Engineer: The target is a bacterial DUF2845 domain-containing protein, possibly just one domain of it. The site consists mostly of strands and loops.

The target sequence is: MLVLCLVAGSAMAGGSARFGNKLVSTGDAAGKVTQVAGRPDRVIQLETDFSGNIGERWEYYKAQKTIHIIFRDGKVTEVNELYN

The starting minibinder, 93 residues long, is: SEAMKEALKDMLLEEFVRMAEAAMANPGQAGEKSAQAQELLRTVMREREIAMSVLNDMQLMGEQFLAKQKDPRIQRMLRDFLASVKKYKAELA

A model of the two together, with the target as the first chain:
């Protein structure tokens, strides 16, 4: 389900989100994301019908946008920004 | 006020990140995005009270982008941008 949407994100390789003067980018480990962005406002477990839990989405709610950081195998695979 | 300056700085940095992300998503547009980035730098220079602070953060983020890039077109765009940042910082000094 969400995996199919995230697979299309191969066109998003190299994506980043700004937190202050630092970036969270694809390939970053969760420890770095926590150091840069802090604790997420919400964590969503990602699951498929075939494989069970495949990763997590960390959500950060900002005044003018929401940032989604997608983790698979402990690393960021996709960064999405949803503007209000 | 200080709150307004922080909001303006945030807007300028977000614009920079959007331009960089767009160029990386479509490297064929790197030239167009480079021209847009130069216009952004001119806008930054007009905001004289925050210009150095914005340029310092753009340099830091530009270096972070460059460190992760493999595409030569994007690498060149980022290096050219960072050279412009260095030039403008010298003009403010």
């Amino acid at each position: 389900m969400l995996v199919l949407c995230l697979v299309a994100g191969s066109a998003m390789a190299g994506g980043s989100a700004r937190f202050g003067n630092k970036l969270v980018s694809t390939g970053d480990a969760a420890g770095k994301v926590t150091q840069v962005a802090g604790r997420p406002d919400r964590v969503i477990q990602l699951e498929t019908d075939f494989s069970g839990n495949i990763g997590e989405r960390w959500e950060y709610y900002k005044a003018q946008k929401t940032i989604h950081i997608i983790f698979r195998d402990g690393k960021v695979t996709e960064v999405n920004e949803l503007y209000n | 006020s200080e709150a307004m300056k922080e909001a303006l700085k945030d807007m300028l940095l977000e614009e920079f990140v959007r331009m960089a992300e767009a160029a990386m998503a479509n490297p064929g547009q790197a030239g167009e995005k480079s021209a847009q980035a130069q216009e952004l730098l001119r806008t930054v220079m007009r905001e004289r009270e925050i210009a150095m602070s914005v340029l310092n953060d753009m340099q830091l983020m530009g270096e972070q982008f460059l460190a992760k890039q493999k595409d030569p077109r994007i690498q060149r765009m980022l290096r050219d941008f960072l050279a412009s940042v260095k030039k403008y910082k010298a003009e403010l000094a």

How do they meet?

Analyst: Binder helix 1 lies against target Gly15, Ser16, Arg18 and Lys65, while helix 3 reaches target Arg18, Asn21, Leu23, Ser25 and Asp28. All structures here are computed, so every effect on binding is a prediction rather than a measurement.

Engineer: Each step is compared with the incumbent, the best design so far. What happens on mutating binder aspartate 57 to leucine, in helix 3?

Analyst: Predicted affinity decreases sharply. Asp57 rests against target Asn21 and hydrogen bonds to it. The variant has no reliable pose, so its contacts are unknown, but leucine's side chain cannot make that bond, which may explain the loss.

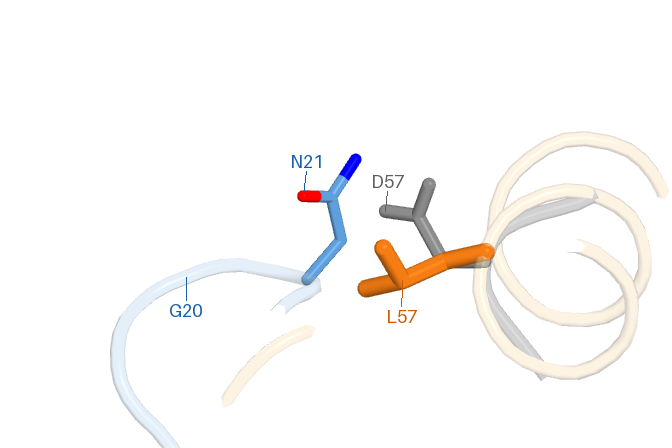
Aspartate 57 to leucine, overlaid on the incumbent's pose, with the old side chain gray, the new one orange, and target Gly20 and Asn21 blue. Only one of the repeated predictions is pictured each time, with dashes for its possible hydrogen bonds; the description keeps to bonds found in a majority of the models.

Engineer: What about lysine 68 to glutamine, farther along that helix?

Analyst: This is a poorer predicted binder. Lys68 touches target Ser25 and forms a salt bridge with Asp28, though it also sits near the target's like-charged Lys32. The variant cannot be placed with confidence; a neutral side chain probably loses more in attraction than it saves in repulsion.

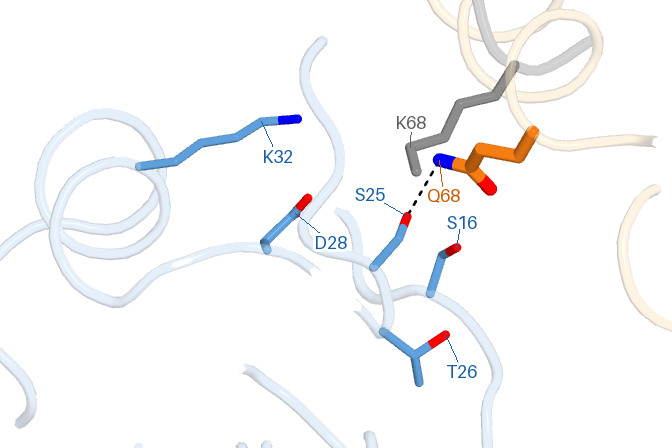
Lysine 68 to glutamine, with target Ser25, Asp28 and Lys32.

Engineer: And binder methionine 61 to tyrosine, also in helix 3?

Analyst: The modelled interface deteriorates. Met61 nestles against target Arg18, Asn21 and Leu23. Tyrosine's contacts are uncertain, but a rigid ring may fit there less easily than a flexible chain.

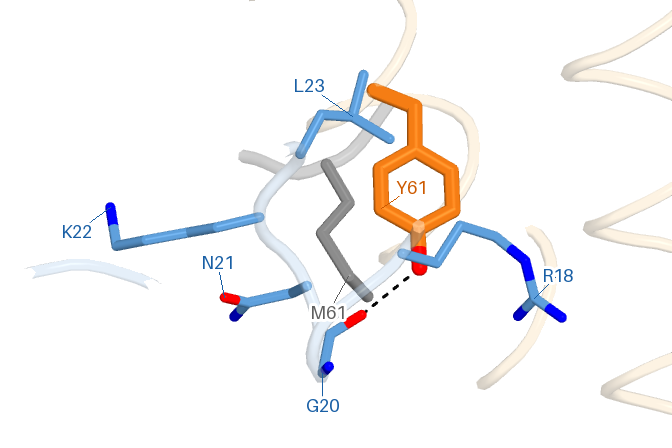
Methionine 61 to tyrosine, with target Arg18, Asn21 and Leu23.

Engineer: How does methionine 61 to leucine fare?

Analyst: It is a much poorer predicted binder, with no dependable pose. Leucine is hydrophobic like methionine, so the old contacts offer no clear reason for so large a drop.

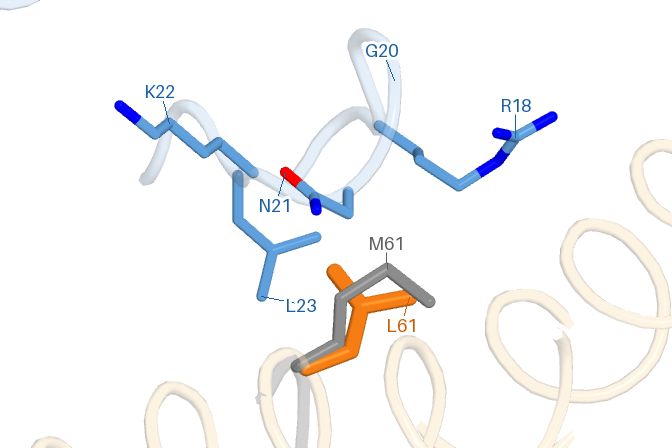
Methionine 61 to leucine, overlaid on the incumbent's pose beside target Arg18, Asn21 and Leu23.

Engineer: And methionine 61 to tryptophan?

Analyst: That is expected to reduce affinity greatly. No trustworthy arrangement emerges, and the double ring is plausibly too bulky for the space methionine occupies.

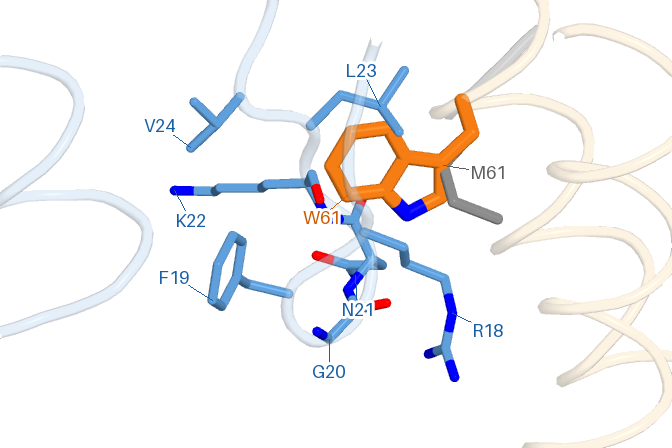
Methionine 61 to tryptophan, overlaid on the incumbent's pose beside target Arg18 through Val24.

Engineer: In binder helix 1, what does aspartate 10 to tyrosine do?

Analyst: The modelled interface deteriorates badly. Asp10 holds target Arg18 through a salt bridge and a hydrogen bond from its own backbone. The new contacts are unresolved, but losing the negative charge is a likely cause.

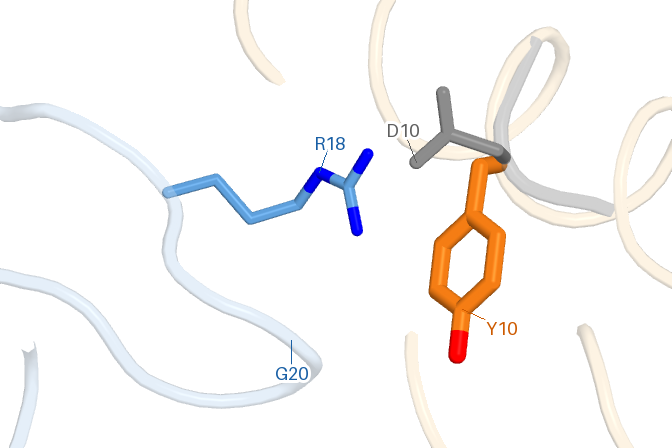
Aspartate 10 to tyrosine, superimposed on the incumbent's pose near target Arg18 and Gly20.

Engineer: Suppose the mutation is aspartate 10 to leucine.

Analyst: Predicted affinity again decreases steeply, and the binder's placement is uncertain. An aromatic and a smaller aliphatic replacement both fare badly, which suggests that pairing with the charge of target Arg18 matters more than size.

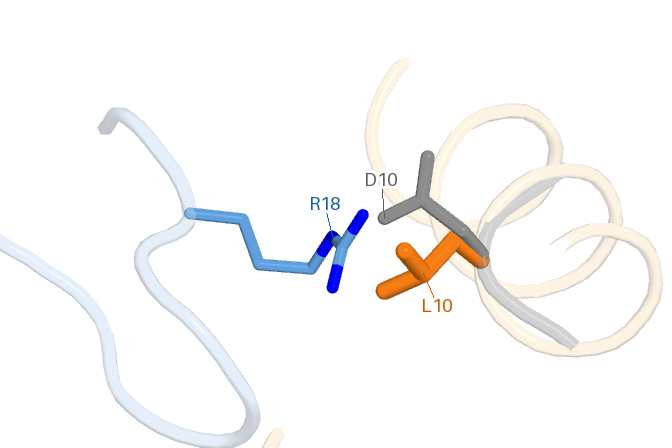
Aspartate 10 to leucine, superimposed on the incumbent's pose near target Arg18.

Engineer: What follows from glutamine 64 to tryptophan, in binder helix 3?

Analyst: The variant is a poorer predicted binder. Gln64 hydrogen bonds to the backbone of target Asn21 and Leu23, and also leans on Leu23. There is no firm pose to inspect, but an amide can both donate and accept hydrogen bonds, and tryptophan's ring, with its single donor, probably cannot stand in.

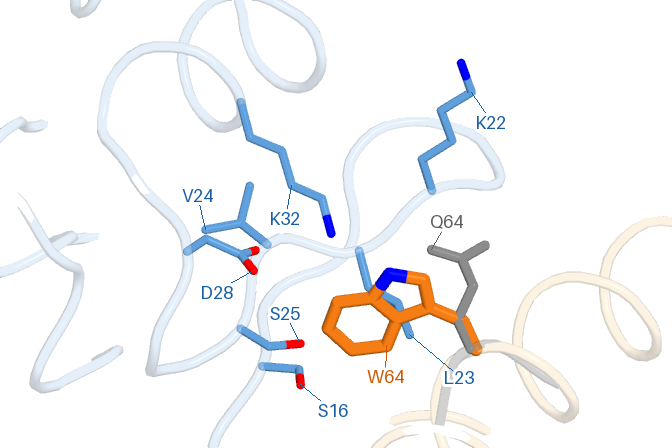
Glutamine 64 to tryptophan, with target Lys22, Leu23 and Ser25.

Engineer: How about binder glutamate 21 to lysine, in helix 1?

Analyst: It is expected to reduce affinity substantially. Glu21 sits against target Gly15 and makes hydrogen bonds with Ser16, including its backbone. Lysine's position is unclear, but it replaces an acceptor with a longer, positive donor that presumably cannot keep those bonds.

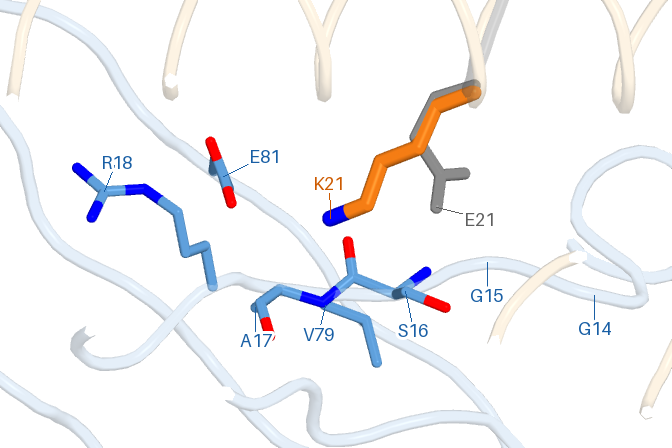
Glutamate 21 to lysine, laid onto the incumbent's pose near target Gly15, Ser16 and Arg18.

Engineer: Back in binder helix 3, what about aspartate 57 to threonine?

Analyst: This is a far poorer predicted binder, and it lacks a convincing pose. Threonine is polar, yet like leucine it fails to replace aspartate. The bond to target Asn21 may need the carboxylate's reach or charge.

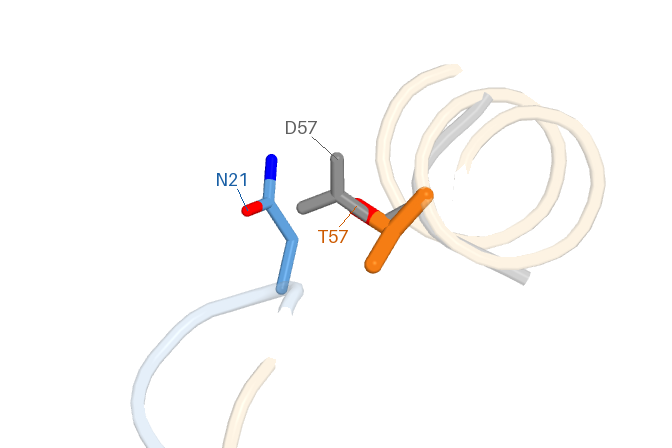
Aspartate 57 to threonine, laid onto the incumbent's pose near target Asn21.

Engineer: And binder glutamate 21 to tyrosine?

Analyst: Predicted affinity decreases. The new contacts cannot be assigned reliably. Tyrosine can hydrogen bond, but its ring may be awkward so close to the backbone of target Gly15 and Ser16.

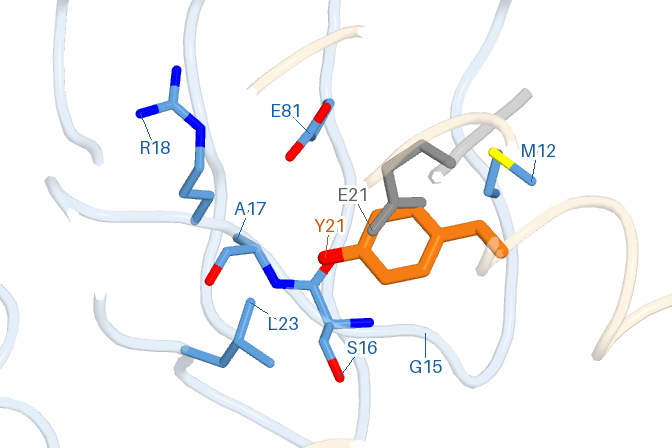
Glutamate 21 to tyrosine, with target Gly15, Ser16 and Ala17.

Engineer: The next step changes glutamate 14 to aspartate, in binder helix 1. What is the result?

Analyst: The modelled interface improves, and this becomes the incumbent. Glu14 forms salt bridges with target Arg18 and Lys65 but lies near the target's negative Glu81. Asp14, one methylene shorter, keeps both bridges while losing the packing against Arg18 and the close approach to Glu81. Reduced repulsion is a reasonable explanation.

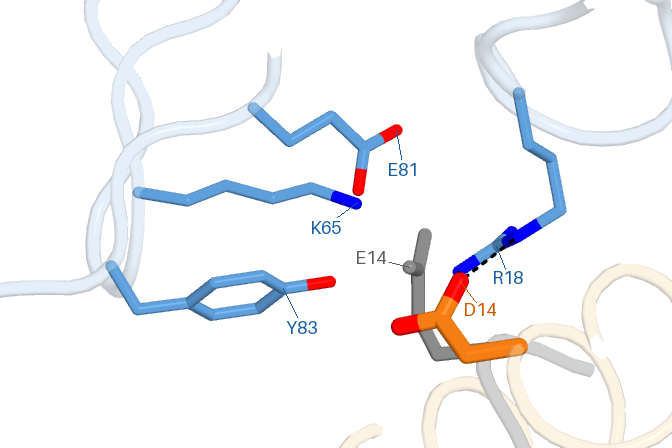
Glutamate 14 to aspartate, with target Arg18, Lys65 and Glu81.

Engineer: With Asp14 now in the binder, what does methionine 61 to leucine do?

Analyst: Here predicted affinity increases, and the mutation is carried forward. Leu61 keeps methionine's contacts with target Arg18, Asn21 and Leu23 and adds Lys22, which binder Gln64 now touches too. The extra packing may account for the gain.

The same mutation is strongly unfavorable alongside binder Glu14, so its value depends on position 14. Both positions contact target Arg18, which might couple them, though the contacts do not settle the mechanism.

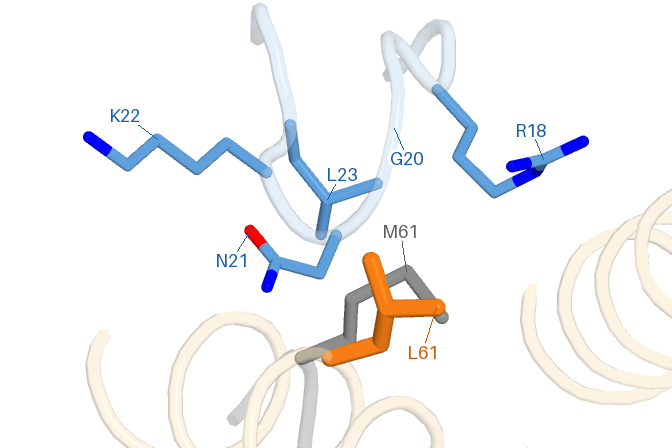
Methionine 61 to leucine, with target Arg18, Asn21, Lys22 and Leu23.

Engineer: What about binder phenylalanine 65 to histidine, in helix 3?

Analyst: The modelled interface deteriorates markedly. Either ring touches target Leu23, but with histidine, binder Gln64 loses its packing against target Lys22 and Leu23. Binder Glu21 also loses a hydrogen bond that it makes to the target's Gly15 backbone in the incumbent. The smaller, more polar ring may seat the binder less well.

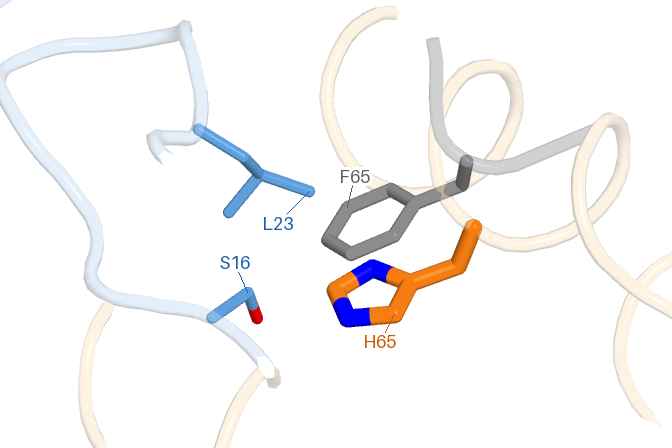
Phenylalanine 65 to histidine, with target Ser16 and Leu23.

Engineer: And binder glutamate 21 to asparagine?

Analyst: That is expected to enhance affinity, and it joins Asp14 and Leu61 in the incumbent. Asparagine still touches target Gly15 and bonds to the Ser16 backbone, while giving up the Gly15 backbone bond and the other Ser16 bond. Binder Phe65 gains contact with target Ser16.

A compact amide may let the surfaces fit better despite the lost bonds. That would agree with the results for the larger lysine and tyrosine, although those come from the starting background.

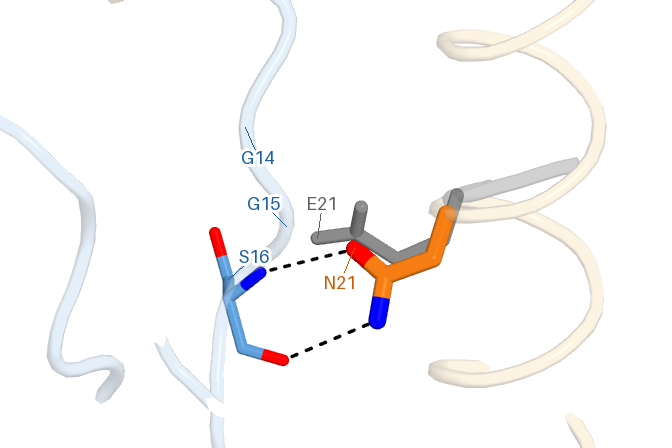
Glutamate 21 to asparagine, with target Gly14, Gly15 and Ser16.

Engineer: How does leucine 13 to phenylalanine fare, in binder helix 1?

Analyst: It gives a poorer predicted binder. Both side chains lie against target Arg18, but the backbone of binder Asp10 loses its hydrogen bond to that arginine. The larger ring may disturb the fit around it.

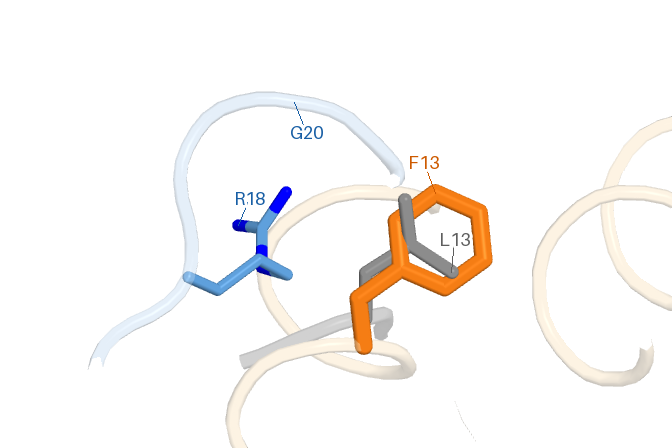
Leucine 13 to phenylalanine, with target Arg18 and Gly20.

Engineer: What about leucine 60 to proline, in binder helix 3?

Analyst: Predicted affinity is essentially unchanged, so the incumbent stays. Proline keeps leucine's contact with target Asn21, though that does not explain why a residue that usually strains helices is tolerated. Binder Asp10 loses its backbone bond to target Arg18 here too, so that loss alone probably does not explain the Phe13 result.

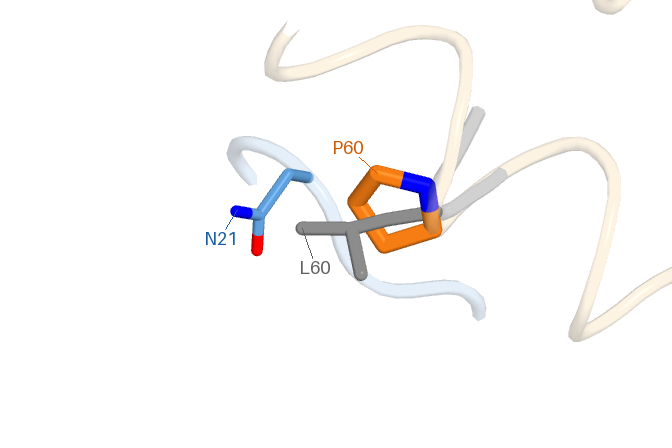
Leucine 60 to proline, with target Asn21.

Engineer: Which design ranks highest overall?

Analyst: The one combining glutamate 14 to aspartate, methionine 61 to leucine and glutamate 21 to asparagine. It is a far better predicted binder than the start. Its interface is modelled with confidence and also includes a hydrogen bond from binder Arg18 to target Tyr83.

Its sequence is: SEAMKEALKDMLLDEFVRMANAAMANPGQAGEKSAQAQELLRTVMREREIAMSVLNDMQLLGEQFLAKQKDPRIQRMLRDFLASVKKYKAELA

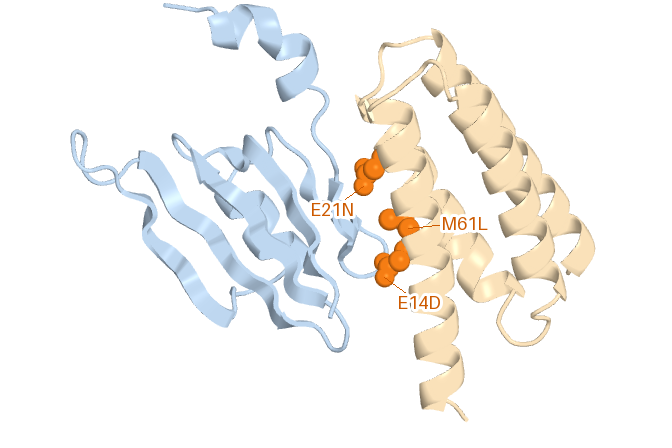
The whole final complex, with the target pale blue, the binder pale orange and the side chains that differ from the start as orange spheres.

Engineer: So what does this target want from a binder?

Analyst: On binder helix 1, the predictions favor short acidic side chains around target Arg18: Asp10, and Asp14, which also pairs with target Lys65 while staying clear of Glu81. Binder Leu13 and Val17 supply aliphatic packing against the same arginine. At binder position 21, a small amide suits the backbone of target Gly15 and Ser16.

On helix 3, they favor Asp57 to bond with target Asn21, Gln64 to bond with the target backbone, and Lys68 to pair with target Asp28. Hydrophobic side chains cover target Leu23: binder Phe65, and Leu61 provided Asp14 is present. Binder position 60 appears more forgiving, on the evidence of one substitution.

The predictions disfavor removing the binder's charges at 10, 57 or 68, placing aromatic rings at 13, 21, 61 or 64, and using lysine at 21 or histidine at 65. They also favor judging side chains in combination, since the same leucine can lower predicted affinity in one background and raise it in another.